# Mutating a minibinder against a Rhodococcus DUF2563 family protein

The target was a DUF2563 family protein from Rhodococcus sp. D2-41.

Target sequence: MYVDSHRIRLGANRSHETSERLEDAARLLTGPSLPVGSFGGFPAARTAHARLAGAHHRHVGHARTQRDRIVSVADRAVATADGFDAAEEHNHALLRRSLLRR

Starting binder sequence: MSAIELYRREIRDLARRLRKTIRRLKREKRILDEARRSNPDNPEVQAYVRRSKRKLDAVEAILRSVIRDLEEELRA

Folding the sequences together gives this model.
């Protein structure tokens, strides 16, 4: 279906743009952190700092994983659309040849 | 399963995972608020919490914008 192929290609383009925005989010999370001593030695503050540093590291990983997944989805969608278009063109060419031989 | 159906399923799953990430960011903001309350006279802690919350808010804004676009695509 021609309409399906066009929608797939538009979606893939938006997915690549989305992957760039997810990478921007990951970069925001990798900004400099305060040294542990910045919390003045308070045990609860040190625990919060350590938890935040760990959480930021995990979120960077999650954002980059989603970036990679959406690019993969987009690439597979385009490959499928290309295969559909090639098959449709082949069938159209066969029908044209059959009709012209009459 | 058609290529459009596979694509839409993956977009829906992505939106769901991003919403989960937003919930985790909100939990981190609560931890920052606890650190702020526990260190009222420490200007370095106050500044760190303020800066970190701004970072988390900016990330959340990006994620919500992406989710909005994904959900709009699903409705098209």
């Amino acid at each position: 279906m021609y309409v399906d192929s066009h929608r797939i290609r538009l979606g893939a383009n938006r997915s690549h743009e989305t992957s760039e925005r997810l990478e921007d989010a990951a970069r925001l999370l990798t900004g400099p952190s305060l040294p542990v001593g910045s919390f003045g030695g308070f045990p609860a503050a040190r625990t919060a700092h350590a938890r935040l540093a760990g959480a930021h590291h995990r979120h960077v990983g999650h954002a980059r994983t989603q970036r990679d997944r959406i690019v993969s989805v987009a690439d597979r969608a385009v490959a499928t659309a290309d295969g559909f278009d090639a098959a449709e063109e082949h069938n159209h060419a066969l029908l044209r040849r059959s009709l012209l031989r009459r | 399963m058609s290529a459009i159906e596979l694509y839409r399923r993956e977009i829906r799953d992505l939106a769901r995972r991003l919403r989960k990430t937003i919930r985790r960011l909100k939990r981190e903001k609560r931890i920052l608020d606890e650190a702020r309350r526990s260190n009222p006279d420490n200007p370095e802690v106050q500044a760190y919490v303020r800066r970190s919350k701004r970072k988390l808010d900016a990330v959340e804004a990006i994620l919500r914008s992406v989710i909005r676009d994904l959900e709009e695509e699903l409705r098209a």

All structures and binding effects described here were predicted by computation, and none is an experimental finding.

## Mutant 1: L32V

This mutant replaced L32, in the binder's first helix, with the smaller, branched valine. The starting design, serving as the current lead, had no reliable placement on the target, so L32 had no known partners.

The mutation seemed not to matter for predicted binding, and the lead was unchanged. The mutant could not be placed reliably either, leaving no contacts to interpret.

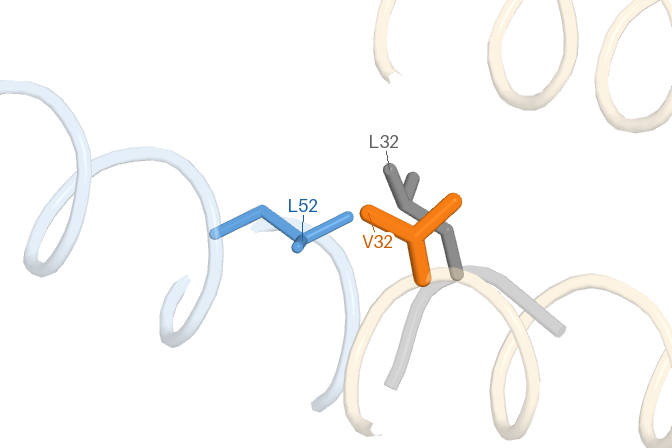
Close-up of L32V near target L52, with the old side chain in gray, the new one in orange and target residues in blue. Each close-up shows one of several predicted models, with close polar atoms joined by dashes; the text follows the consensus of the predictions, so the two can differ.

## Mutant 2: L32N

The same binder leucine, still without defined contacts, became asparagine, which is similar in size but polar.

This variant was predicted to bind more weakly than the current lead and was dropped. Its position on the target remained uncertain. Since valine had been tolerated, the site may prefer a nonpolar side chain, although asparagine is also a poor helix former.

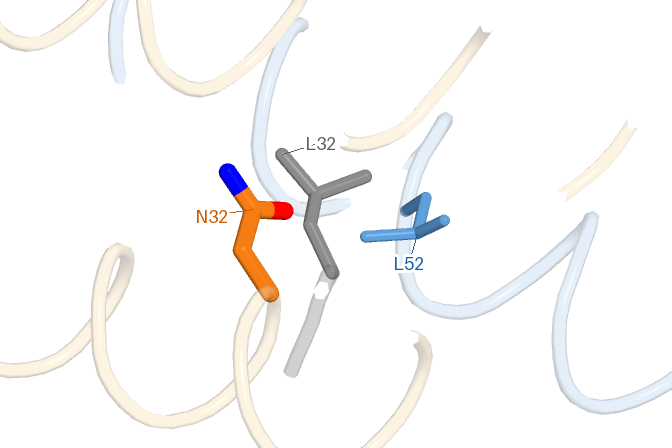
Close-up of L32N with target L52.

## Mutant 3: E28K

E28K reversed a charge in the binder's first helix, at a glutamate whose partners could not be assigned.

With lysine introduced, predicted affinity fell, and the lead kept E28. No trustworthy complex emerged to explain the loss. The target is rich in arginine, so extra positive charge may have been unwelcome.

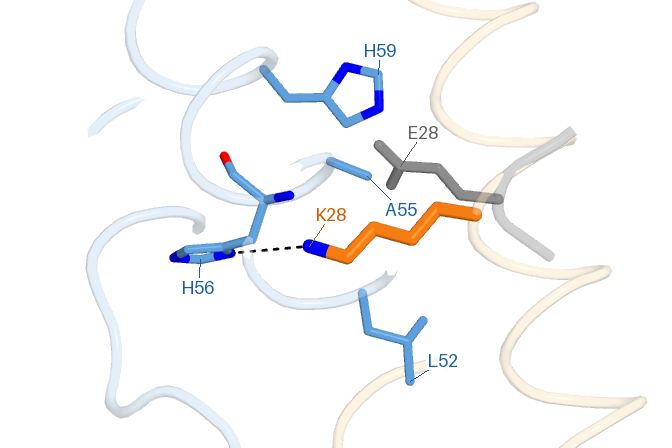
Close-up of E28K with target L52, A55, H56 and H59.

## Mutant 4: V45T/K55R

In the binder's second helix, V45 became a polar residue of similar shape, and K55 became another basic residue. Neither had established contacts.

Following these mutations, modelled binding was essentially unchanged, and neither was kept. The binding mode was still unresolved, so little could be learned about either site.

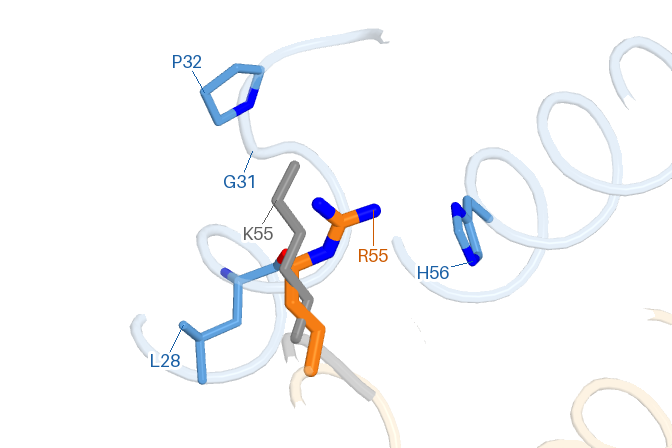
Close-up of K55R with target L28, G31, P32 and H56.

## Mutant 5: V45I

Binder V45, whose surroundings on the target were unknown, was lengthened by one carbon to isoleucine.

Predicted engagement of the target was comparable to that of the current lead, which stayed in place. The extra nonpolar surface did not settle the binder into a definite orientation.

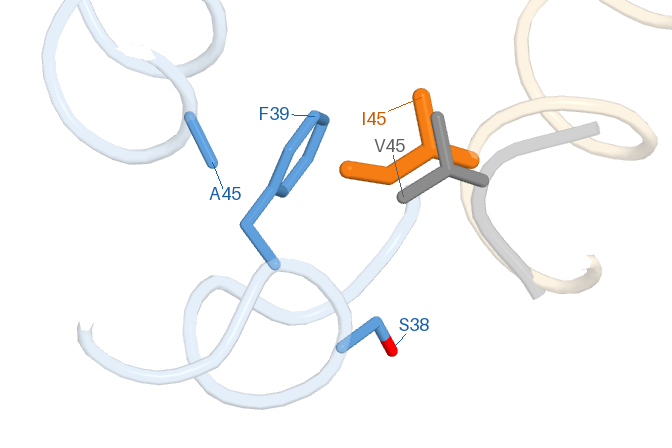
Close-up of V45I with target S38, F39 and A45.

## Mutant 6: I4T/E10K

Near the start of the binder's first helix, I4 became the more polar threonine and E10 switched from negative to positive. Neither had identifiable partners.

The pair seemed to hurt predicted binding and was discarded. The complex again lacked a dependable geometry. This resembled the charge reversal at position 28, but I4T could equally have been responsible.

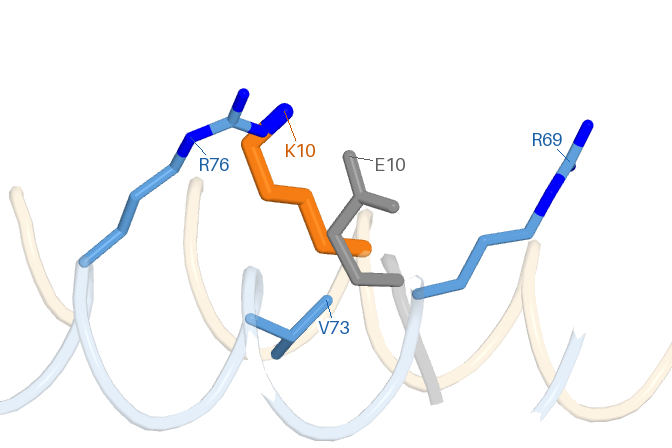
Close-up of E10K with target R69, V73 and R76.

## Mutant 7: R24G/E28D/N39Y

This mutant removed the side chain of R24 and shortened E28, both in the binder's first helix, and put tyrosine at N39 in the loop between the helices. None of the original residues had defined contacts.

Its predicted binding was stronger than that of the starting design, and it became the current lead. The binder now adopted a well-defined position. Its G24 just grazed target H59, while D28 lay against target L52 and hydrogen-bonded to H59. Binder Y39 rested on target F42, A44 and A45.

Each mutation had a plausible benefit. Glycine removed a bulky positive group, aspartate offered an acceptor to histidine, and tyrosine covered a nonpolar patch. Because they arrived together, none could be given the credit.

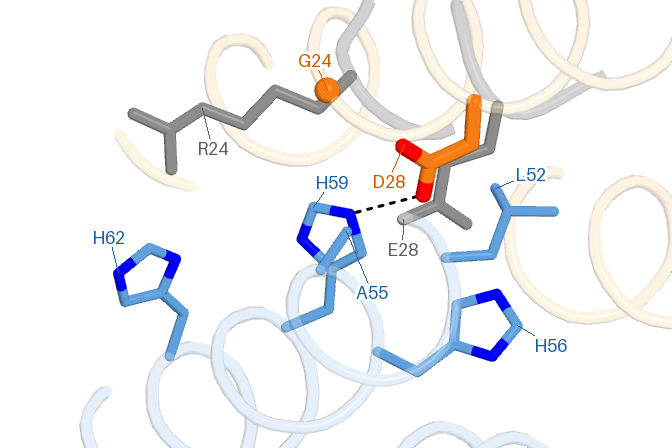
Close-up of R24G and E28D with target L52, A55, H56, H59 and H62.

## Mutant 8: Y39K/Y48R

Two binder tyrosines became basic residues. Y39 had covered target F42, A44 and A45. Y48, in the second helix, had touched target L34, F39 and L52 and hydrogen-bonded to H49.

With both mutations introduced, predicted affinity held steady, and the lead retained its tyrosines. K39 reached only target F42, and R48 only target S38. Binder N42 lost its contact with target F42, and the backbone of binder A76 lost a hydrogen bond to target R7.

Meanwhile, binder L32 and V49 met target F39, and binder K55 hydrogen-bonded to the backbone of target P32. This rearrangement may have compensated for the missing rings.

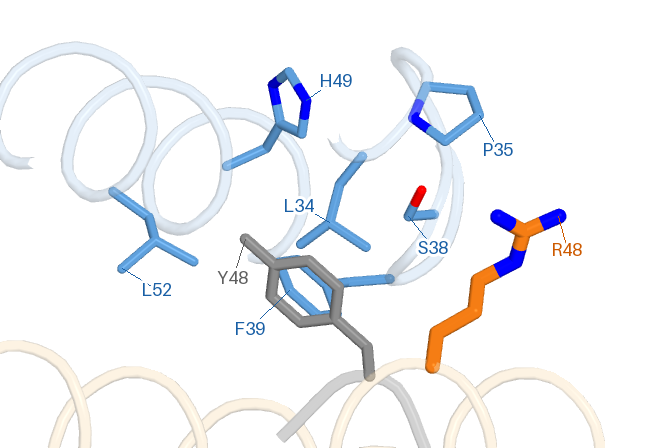
Close-up of Y48R with target L34, P35, S38, F39, H49 and L52.

## Mutant 9: I31R

I31, in the binder's first helix, had sat against target A48 and R51. It was replaced by arginine.

Following this mutation, the complex showed impaired binding in the prediction, so I31 stayed. R31 gave up the packing and brought its positive charge close to target R51. Binder D28, L56 and I62 also lost contact with target L52, H56 and D24, respectively, although binder R17 reached target R69. Repulsion combined with lost nonpolar contact was the likely cause.

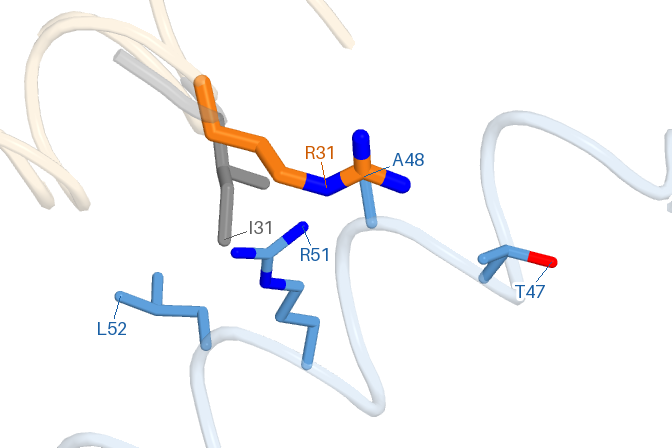
Close-up of I31R with target T47, A48, R51 and L52.

## Mutant 10: V45I

The valine-to-isoleucine mutation was now made in the current lead, where binder V45 touched target F39.

Predicted engagement of the target improved, and this mutant became the lead. I45 kept target F39 and extended to F42 and A45, while binder V66 lost contact with target T18. The added carbon probably filled space beside the aromatic rings. The same mutation had been neutral in the starting design, suggesting that such a refinement needs an established binding mode.

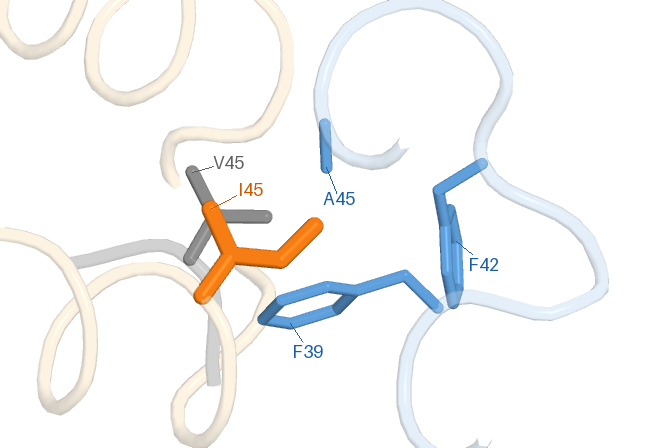
Close-up of V45I with target F39, F42 and A45.

## Mutant 11: E10Q/L25H/Y48W

Binder E10 had formed a salt bridge with target R69 and touched V73. Binder L25, also in the first helix, had leaned on target H59. Binder Y48 had contacted target L34, F39 and H49, hydrogen-bonding to the histidine. The mutations neutralized the first, made the second polar and enlarged the third.

Together they seemed to hurt predicted binding severely and were rejected. The binder could no longer be positioned with confidence. A lost charge pair, a poorly accommodated histidine or an oversized tryptophan could each have contributed, but their effects were inseparable.

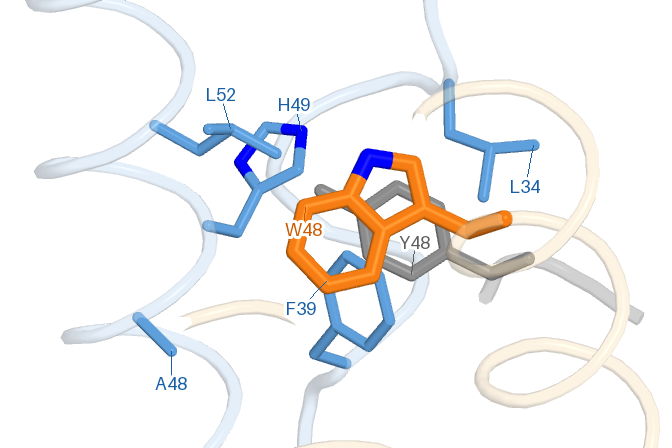
Close-up of Y48W with target L34, F39, A48, H49 and L52.

## Mutant 12: A35L

A35, late in the binder's first helix, had only brushed target A48. Leucine gave it a longer nonpolar side chain.

This variant was predicted to bind more strongly than the current lead and replaced it. L35 settled against target A45 and A48, and binder I31 gained contact with target L52. Alanines leave room on a helix surface, and leucine probably filled space that A35 could not reach.

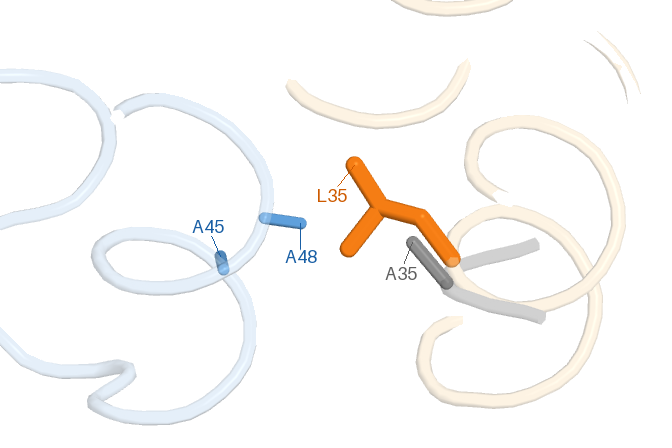
Close-up of A35L with target A45 and A48.

## Mutant 13: R17K/N42S

Binder R17, in the first helix, had lain along target Q66, near the like charge of target R69. Binder N42, in the loop, had made only glancing contact with target F42.

With lysine and serine introduced, computed affinity stayed level, and the lead was unchanged. K17 kept both the Q66 contact and the proximity to R69, while S42 had no persistent partner. Binder D13 and V66 picked up target R69 and L22, respectively. Exchanging one positive residue for another presumably left any repulsion in place.

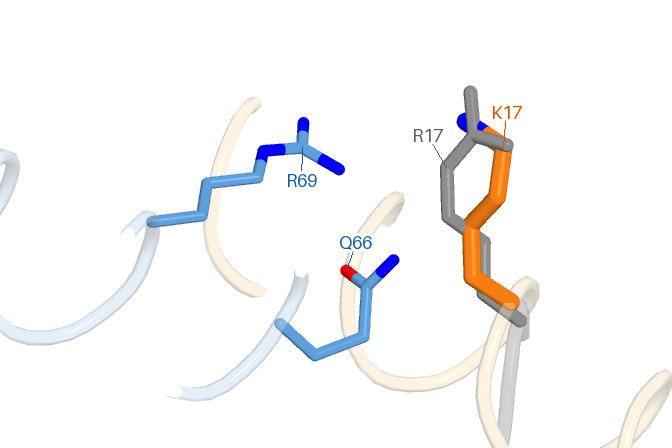
Close-up of R17K with target Q66 and R69.

## Mutant 14: D69E

D69, in the binder's second helix, had formed a salt bridge with target R21. Glutamate lengthened it while preserving the charge.

Following this mutation, predicted binding was about the same, so D69 remained. E69 kept the salt bridge and hydrogen-bonded to target T18, and binder V66 touched target T18 and L22. These extra contacts brought no clear gain, perhaps because the longer side chain was costlier to hold still.

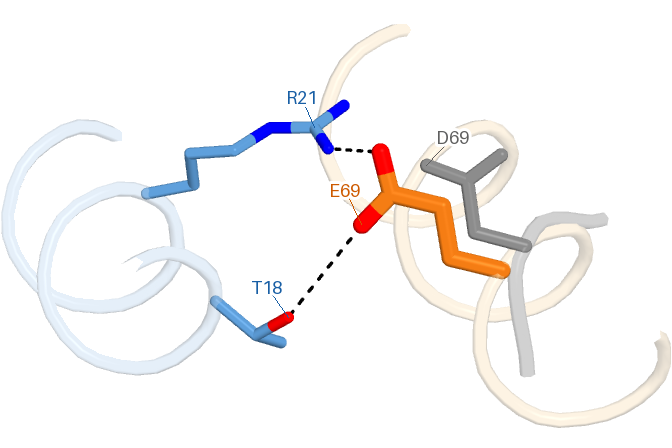
Close-up of D69E with target T18 and R21.

## Mutant 15: L14I/R51A

Binder L14, in the first helix, had nestled against target Q66 and I70. Binder R51, in the second, had no lasting contact with the target. They became isoleucine and alanine.

Predicted engagement of the target improved, and the double mutant became the current lead. I14 retained the leucine's partners and added target R69, while A51 met target L34. Binder I11 reached target V73, binder E44 hydrogen-bonded to target S38, and binder Y48 touched target V36. Binder I62 lost target D24.

Removing the arginine may have let the target's loop approach more closely, and isoleucine may have fitted its site better. Neither mutation was tested alone.

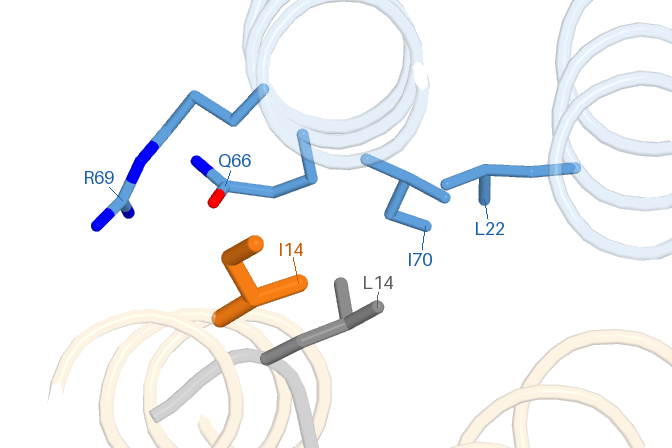
Close-up of L14I with target L22, Q66, R69 and I70.

## Mutant 16: Y7F

Y7, early in the binder's first helix, had rested on target V73, R76 and A77, hydrogen-bonding to T80 and the backbone of R76. Phenylalanine removed its hydroxyl.

The mutation seemed to make no difference to predicted binding, and Y7 was retained. F7 preserved the packing without the hydrogen bonds. These apparently added little, perhaps because water could satisfy the same groups.

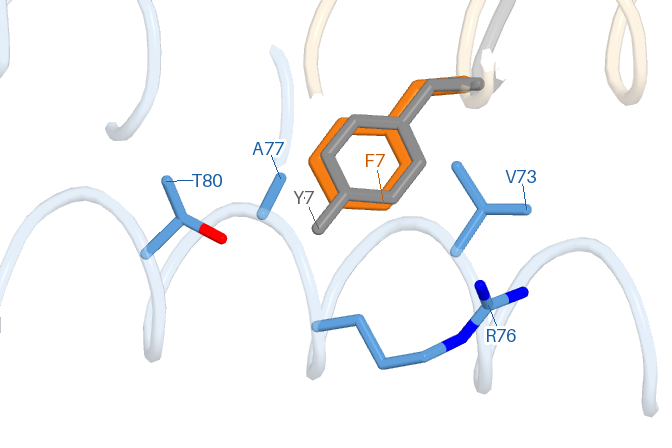
Close-up of Y7F with target V73, R76, A77 and T80.

## Mutant 17: E10P/L56A

Binder E10 had formed salt bridges with target R69 and R76 and touched V73. Binder L56, in the second helix, had contacted target H56. They became proline and alanine.

This variant's predicted binding was on par with that of the current lead, and it was not adopted. P10 merely skimmed target R69 and V73, A56 had no stable partner, and binder D28 lost a hydrogen bond to target H56. Binder Y39 gained a hydrogen bond to the backbone of target A44, and binder I45 touched target A45.

The contacts did not readily explain this tolerance, especially as proline usually disturbs helices. It did suggest that losing the charge at position 10 was not enough to explain the failure of E10Q/L25H/Y48W.

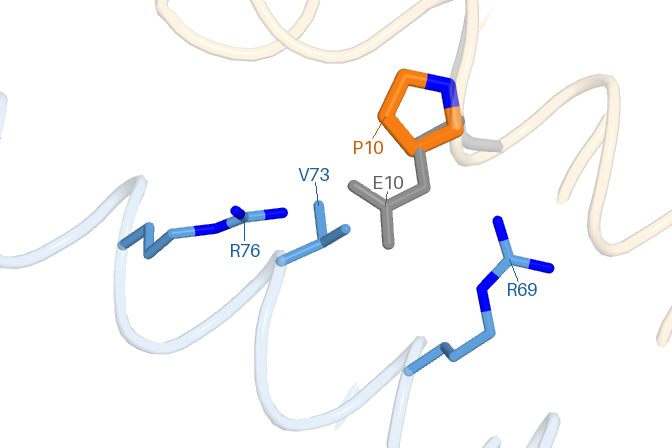
Close-up of E10P with target R69, V73 and R76.

## Mutant 18: N42S/D69S

Serine replaced both binder N42, which had lightly touched target F42, and binder D69, the salt-bridge partner of target R21.

With these mutations introduced, predicted affinity held steady, and the lead stood. S42 still grazed F42, and S69 hydrogen-bonded to R21. Binder I31 and Y48 lost contact with target A48 and V36, respectively, and binder E44 lost a hydrogen bond to target S38. Aspartate, glutamate and serine were all tolerated at position 69, so a polar partner for R21 may have been sufficient.

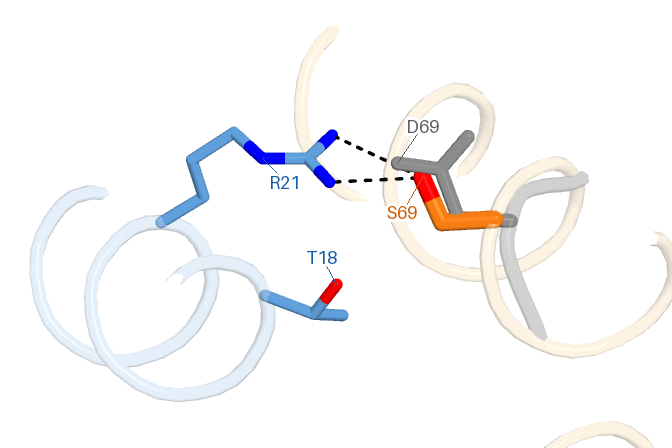
Close-up of D69S with target T18 and R21.

## The final design

The best design was the lead established by L14I/R51A, which also carried R24G, E28D, N39Y, V45I and A35L. It was predicted to bind far better than the starting design, with a confidently modelled interface.

Final binder sequence: MSAIELYRREIRDIARRLRKTIRGLKRDKRILDELRRSYPDNPEIQAYVRASKRKLDAVEAILRSVIRDLEEELRA

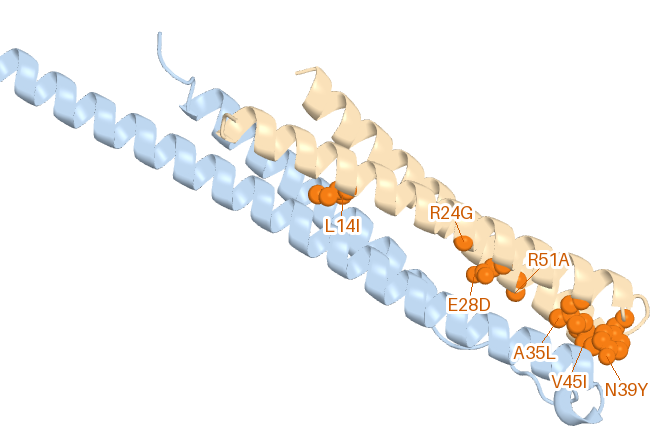
The whole final complex, with the target in pale blue, the binder in pale orange and side chains that differ from the start as orange spheres.

## What this target wants from a binder

The predictions favored nonpolar coverage of the target's loop and the adjoining helix. The clearest gains came from binder I45 against target F39 and F42, and binder L35 against target A45. Binder I31 and L32 covered target L52. Binder Y39 and Y48 added aromatic contacts, though they could be replaced together, and a small residue at binder position 51 sat against target L34.

Farther along, the preferred design placed binder D28 by target H56 and H59, with L25 also on H59. Binder I14 met target I70, and a ring at binder position 7 covered target V73 and A77. The second helix laid V59, I62 and V66 along the target stretch from T18 to L29, although these were never varied. The salt bridges from binder positions 10 and 69 and the hydroxyl of Y7 appeared dispensable.

The predictions disfavored arginine at binder position 31, beside target R51, and the combination E10Q/L25H/Y48W. Less certainly, since no binding mode was defined, they also disfavored lysine at position 28, asparagine at position 32 and I4T/E10K. Overall, they favored well-fitted nonpolar side chains over additional polar contacts.